User: The target is a bacterial DUF1934 domain-containing protein.

Target sequence: MSQPSGQQVPVKLHVTTHIYNGKNKESIEWIGFGQYLEKDTSKYIKYEEIIEEGTIKTIIKITEKEGLILRSGAVKMRLPFLINKQKVGSYESPYGVFQLVTDTKRLALEVEQQATTGSLDILYDLKMQGSNNGTYHMTISFKEETE

Starting nanobody, numbered sequentially: EVQLQASGGGLVQAGGSLRLSCAASGRTSSTYAMAWFRQAPGKEREFVTAIMWSSGNPSYTDSVKGRFTISRDNAKNTVYLEMNSLKPEDTAVYYCATSSPGRTWIGGVPLLPNYWGQGTQVTVSS

In silico complex, binder last:
């Protein structure tokens, strides 16, 4: 059975971010539900997080060599990724607007065709307002929600 | 739960210096960042500076770059703000702030604090 092109597929998501600052490592984990879709040559992961300050909607767009994370709602954020390049993004919070710069070391999305199961792996250095803000390893595992 | 105590404010003439302290107590953990915000009369609370707890890397809003220096003492769970070349425009209540892990670190992004100190008044006379 072929999957319809352009339809949003419900998925369960496991989002993990490891943050490295020198020899220190911190980890952030989120488990929830979202949508996966493919359109043209782009693959998208979408999800919403509810925090005390409100709802944050996240859209991740991945093409062959580029990625983009957009967040809206309680915060507004644009994180662009290009393998082995620096890209300028932004973060708008209730308390000010910040310039972000990503330096992307790894950007990979693998998707299994039959069950809409896959993983996203992004490794990047982040600067905020010109200062080194650490190395970030974001992974997202997702699988089609059948329950 | 984290409790934050800001201190060190006061009255100073333009061009002067002050040093603020923010001591954290309670359930302190490897928080992503500790930050200073300020609120001038009649204005919204705004970001001033932050320091990454693990690395010590600082970030500053443009208007304070070169004049303010943030630092940390991990053993005392305390951050400091050295404020030099103070201007009347720096007059505000200064608040230290942080967040619990996982609450404001969405994809590793700082600066949605959910723990706030009581603030300390800084007044810069012309």

Reply: All structures and binding effects here are computed rather than measured.

User: Would R103L, in the binder's CDR3, bind better or worse than the starting design?

Reply: Worse, by prediction. R103 forms a salt bridge with target E52, which leucine cannot make. The variant has no reliable pose, so blaming the lost charge is an inference. The start remains the working design.

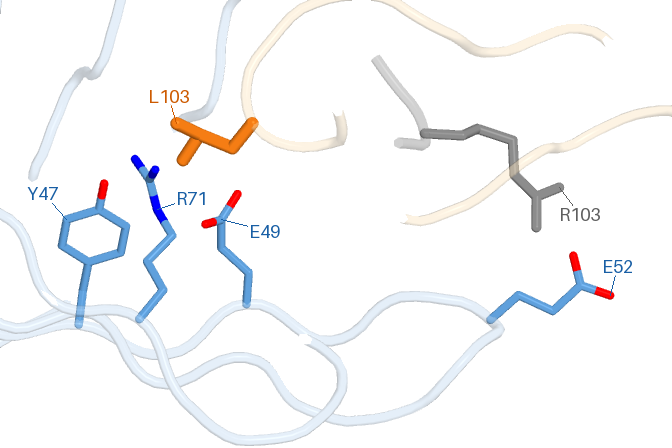
R103L near target E49, E52 and R71, with the old side chain gray, the new one orange and target residues blue. These views use one predicted model apiece and draw its polar contacts as dashes; the text follows the consensus of the predictions, so the two can differ.

User: Does L111K in CDR3 strengthen or weaken the complex?

Reply: It weakens the predicted complex and is dropped. L111 rests against target Y91, F98 and M128, with a backbone hydrogen bond to Y91. The variant cannot be placed confidently, but a charge probably suits this hydrophobic patch poorly.

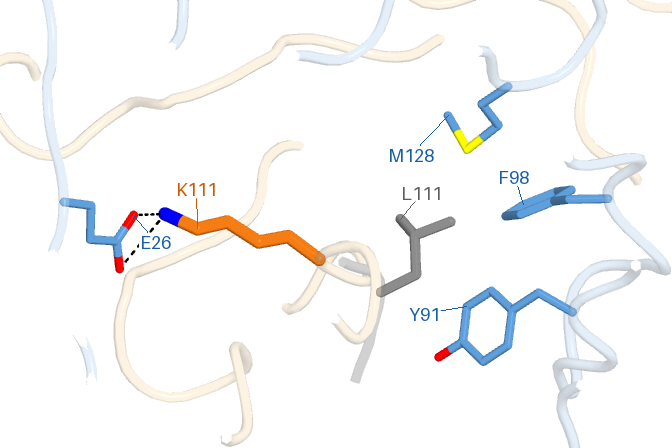
L111K beside target Y91, F98 and M128.

User: Where does G108A, also in CDR3, land relative to the working design?

Reply: Above it in the predictions, so it becomes the working design. G108's backbone hydrogen bond to target Y136 gives way to a faint contact. Elsewhere, binder S54 gains a hydrogen bond to target N21's backbone, and binder W105 meets target I51. The methyl may help by restricting the loop's shape.

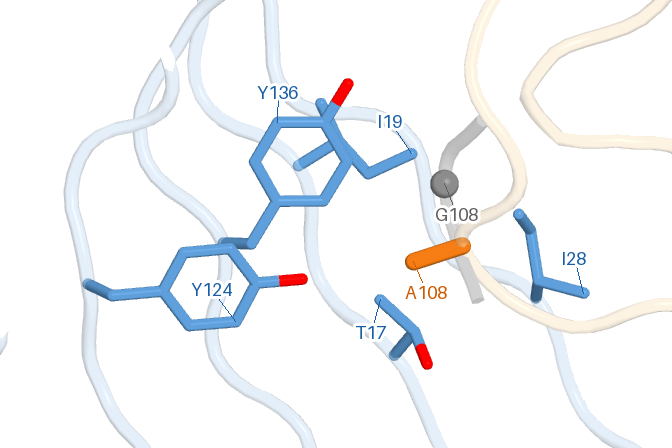
G108A with target T17, I19 and Y136.

User: Would Y32L, S55D, G102D and R103P together bind better or worse?

Reply: Predicted binding is worse, and none is kept. In CDR3, P103 trades a salt bridge, now with target E53, for packing against target W30. In CDR2, D55 loses a hydrogen bond to target N21, while binder positions 32 and 102 stay peripheral. The pose shifts and the recent S54 and W105 gains disappear, so no single edit can be blamed.

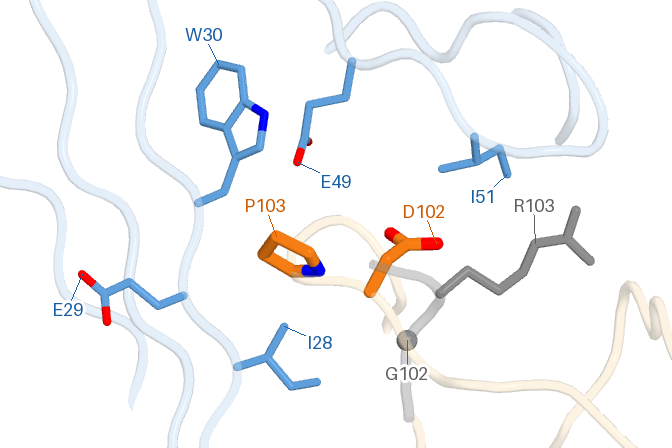
R103P and G102D near target I28, W30 and I51.

User: Do S30R, T31E, N57P and V109A strengthen or weaken the complex?

Reply: They weaken it in the model and are discarded. In CDR1, S30 and T31 have no stable target contact. Binder N57 grazes target S131 and N132, and V109 leans on target Y91. Alanine may remove useful packing, or proline may distort CDR2, but there is no dependable pose to tell.

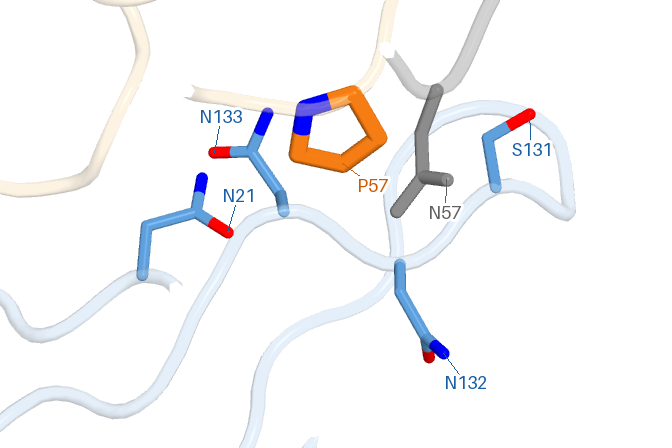
N57P beside target S131, N132 and N133.

User: Where does a design with Y32L, N57Y, R103Y and L112F land?

Reply: It is predicted to fall below the working design, which stays. Binder Y32 and N57 make only light contacts, whereas R103 pairs with target E53 and L112 sits against target V75. Lost charge or crowding by phenylalanine could matter, though the variant's placement is uncertain.

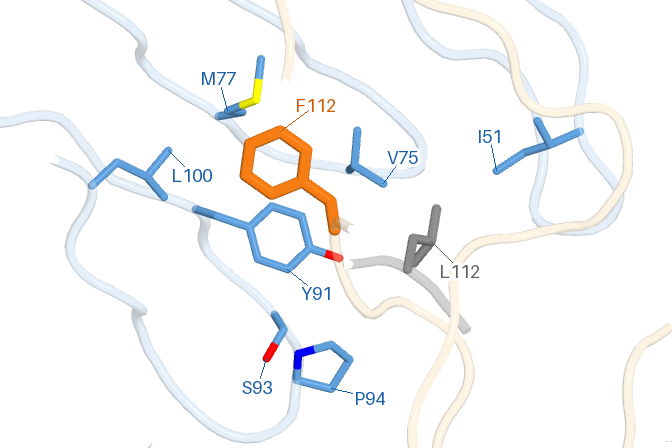
L112F among target V75, Y91 and P94.

User: Would S99A, S100T, A108G and V109I, all in CDR3, bind better or worse?

Reply: Far worse, as computed, so they are set aside. Neither serine has a steady target partner. A108G undoes the earlier favorable edit, and V109I enlarges a side chain lying against target Y91. No trustworthy pose emerges to separate these effects.

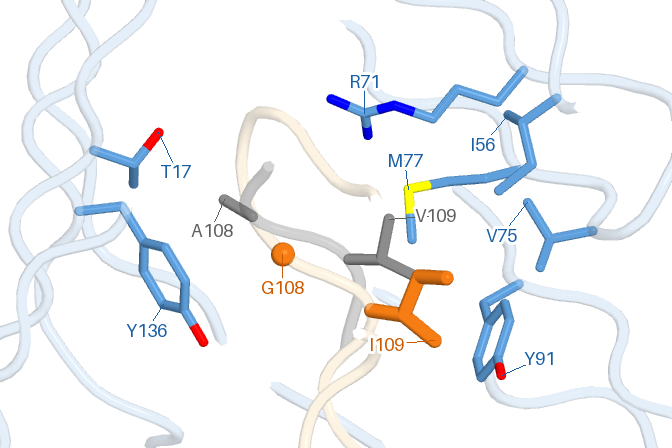
V109I and A108G near target M77, Y91 and Y136.

User: What does W105R in CDR3 do to the strength of the complex?

Reply: It greatly weakens the modelled complex, so W105 stays. Tryptophan presses against target I51, and arginine's charged tip is probably a poor substitute for that broad ring. Its own contacts cannot be assigned reliably.

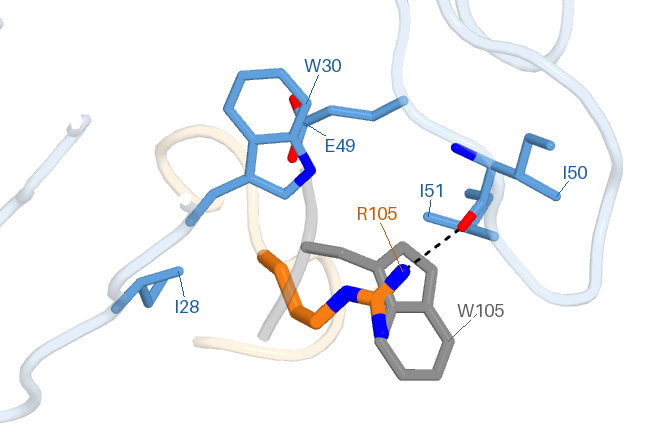
W105R near target W30, E49 and I51.

User: Where do M52L, P58T, S59F and T104G put the design?

Reply: Far above the working design in predicted binding, and all four are carried forward. In CDR2, S59 only skims target M128 and S131, whereas F59 covers both, plus N132 and N133. L52 keeps methionine's contact with target N21 and adds N133, and T58 preserves the backbone hydrogen bond to target S131. In CDR3, position 104 remains in light contact, while L112 moves from target V75 to P94. The new ring plausibly contributes, but this design does not isolate it.

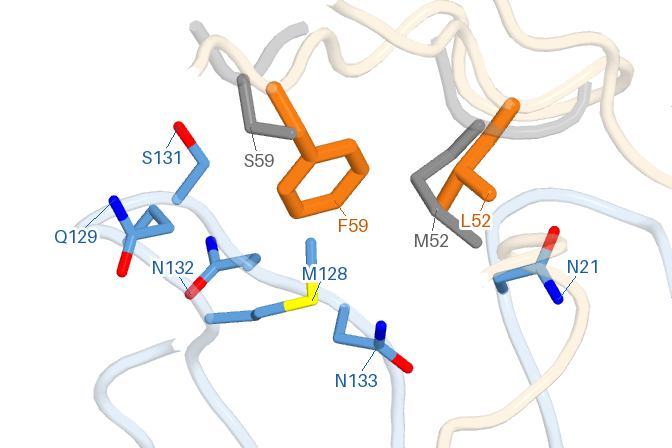
S59F and M52L with target N21, M128, S131 and N133.

User: Would G104L bind better or worse than this working design?

Reply: It is expected to bind worse, so G104 stays. Leucine packs against target I19, E26 and I28, which glycine hardly reaches. The added contacts do not explain the result; perhaps the loop benefits from glycine's flexibility.

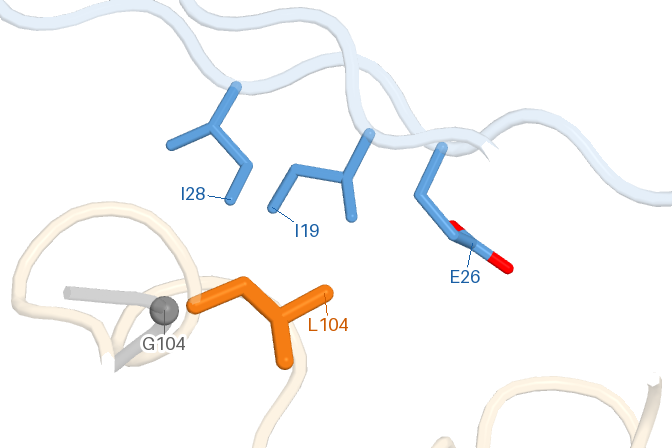
G104L beside target I19, E26 and I28.

User: Does I106S in CDR3 strengthen or weaken the complex?

Reply: It weakens the predicted complex and is not kept. I106 nestles against target M77, Y91 and L100. Serine instead lies by target V15 and hydrogen bonds to T17, Y47 and E49, while binder L111 loses its packing with target Y91. The new polar bonds apparently do not repay the lost hydrophobic contact.

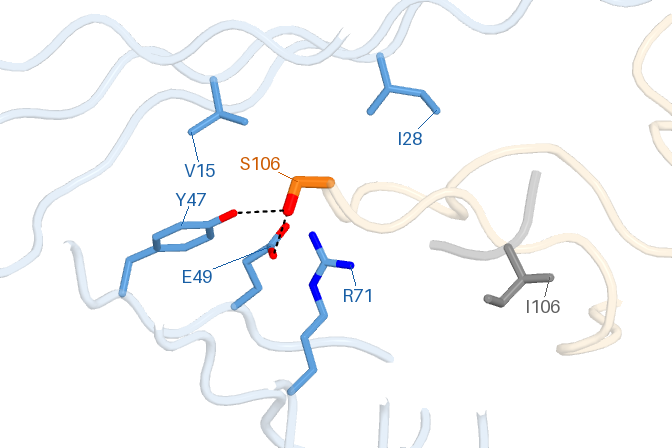
I106S near target V15, Y47 and E49.

User: And where does I106T land?

Reply: Far below the working design, by prediction, so I106 stays. Threonine leaves the same hydrophobic patch and finds the same hydrogen bond partners as serine. Binder R45 also loses target Y95, and binder L52 loses target N21. Both designs suggest that a small polar residue here rearranges the interface unfavorably.

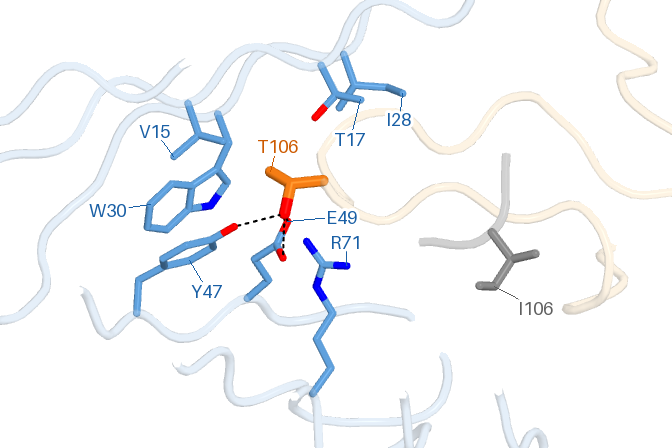
I106T near target T17, W30, Y47 and E49.

User: Would F59E in CDR2 bind better or worse?

Reply: Far worse in the model, and F59 is retained. Glutamate still touches target M128 and hydrogen bonds to N133, but gives up the ring's packing across S131 to N133. Binder S54, N57 and T58 lose hydrogen bonds too, suggesting that the ring helps seat CDR2.

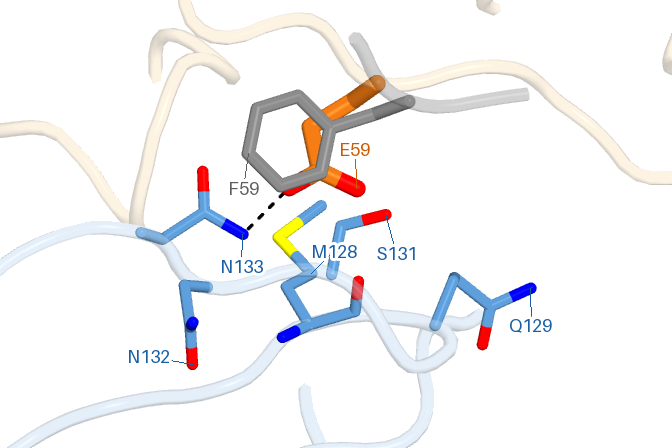
F59E with target M128, S131, N132 and N133.

User: Do G107P, A108V, L111I and L112V in CDR3 strengthen or weaken the complex?

Reply: They are predicted to weaken it and are dropped. I111 keeps target Y91 but loses F98, M128 and a backbone hydrogen bond to S93. V112 merely brushes target E53, where leucine packs against E53 and P94. P107 replaces a backbone hydrogen bond to target Y136 with packing, and position 108 stays marginal. Reduced packing is a likely cause, though no edit is isolated.

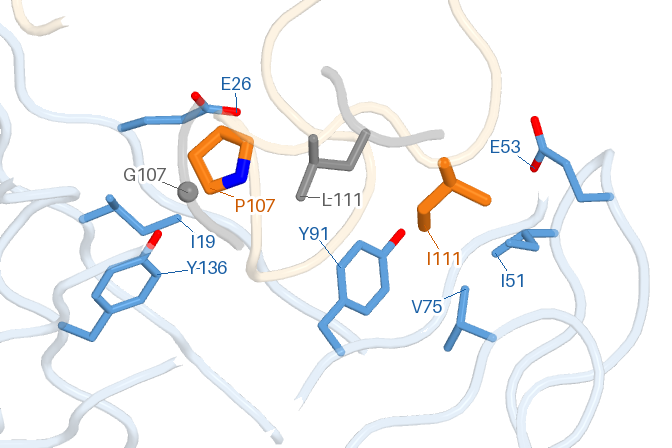
L111I and G107P near target V75, Y91 and Y136.

User: Where does S54R in CDR2 land?

Reply: Below the working design in computed binding, so S54 stays. Serine hydrogen bonds to the backbone of target K23 and N24. Arginine exchanges these for a salt bridge with target E26, and binder L52 loses target N21. A short polar side chain seems to fit this turn better.

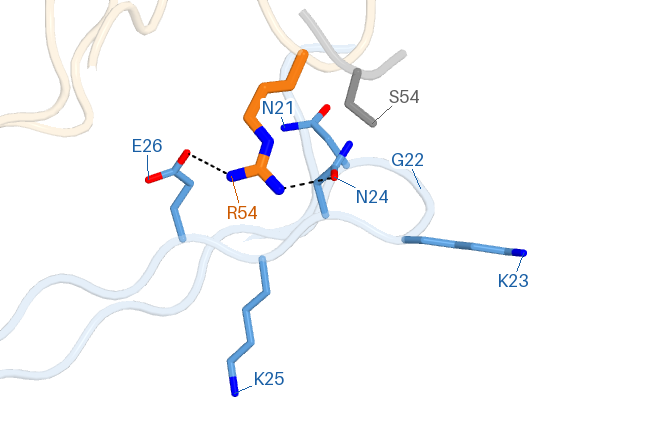
S54R beside target K23, N24 and E26.

User: Would T58V, G102M, W105V and A108T bind better or worse?

Reply: The prediction is far worse, and none is adopted. W105 by now lies against target I51, I56, R71 and M77, whereas valine reaches only I28. V58 keeps its backbone hydrogen bond, M102 stays peripheral, and T108 gains contact with target L126 and Y136. Losing the large ring is a plausible cause, consistent with W105R, but the other edits may contribute.

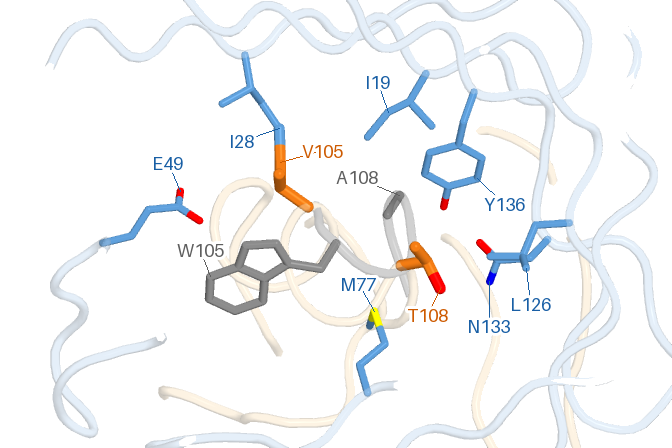
W105V and A108T among target I28, M77, L126 and Y136.

User: Do Y32L, N57S, P101D and G104K strengthen or weaken the complex?

Reply: They weaken the modelled complex greatly, leaving the working design unchanged. L32 loses tyrosine's packing with target N24 and E26, S57 loses a hydrogen bond to target N132's backbone, and D101 loses a faint contact with target E26. K104 forms salt bridges with target E52 and E53, but binder R103 loses its own to E53, so the added charge may partly just displace an existing one.

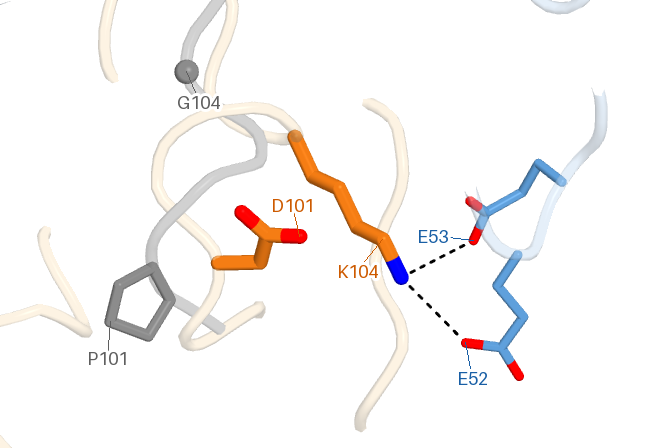
G104K and P101D with target E52 and E53.

User: Where does A33P in CDR1 land?

Reply: Above the working design, by prediction, and it is kept. Neither alanine nor proline steadily contacts the target, so the effect is presumably indirect, perhaps through a stiffer CDR1. Binder Y32 gains a hydrogen bond to target E26, and binder W105 and P110 gain packing with target Y91 and F98, respectively. Binder L111 and L112 meanwhile lose target M128 and P94.

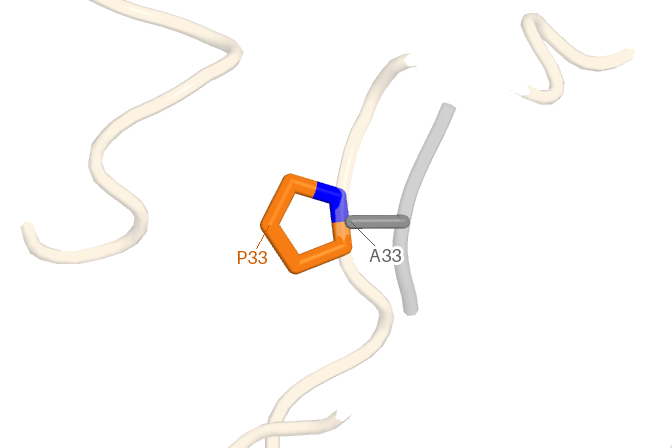
A33P, with no target residue near enough to be drawn.

User: Which design is best overall?

Reply: The one carrying A33P, M52L, P58T, S59F, T104G and G108A. It is predicted to bind far better than the start, with a confidently modelled interface.

Final sequence: EVQLQASGGGLVQAGGSLRLSCAASGRTSSTYPMAWFRQAPGKEREFVTAILWSSGNTFYTDSVKGRFTISRDNAKNTVYLEMNSLKPEDTAVYYCATSSPGRGWIGAVPLLPNYWGQGTQVTVSS

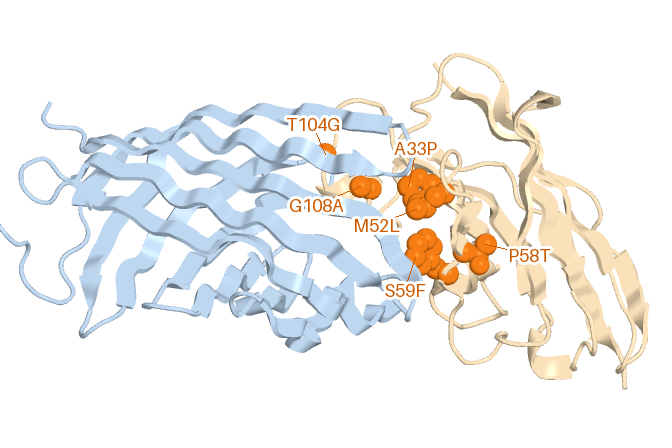
The final complex, with the target pale blue, the binder pale orange and side chains that differ from the start as orange spheres.

User: What does this target want from a binder?

Reply: The predictions favor a hydrophobic CDR3: a large aromatic at 105 against target I56, R71, M77 and Y91, isoleucine at 106 against target I51, and V109, P110 and L111 over the patch formed by target Y91, F98 and M128. Binder F37, R45, F47, P113 and W116 surround target Y95, though no edit tests them.

In CDR2, they favor phenylalanine at 59 across target M128 and S131 to N133, and a small hydrogen bond donor at 54. They also favor a positive charge at binder 103 near target E52 and E53. Binder P33, G104 and A108 may serve mainly to shape the loops.

The predictions disfavor charges in place of binder F59, W105 or L111, small polar residues at 106, and bulk at 54 or 104. Extra salt bridges and hydrogen bonds tend not to pay when they displace existing packing.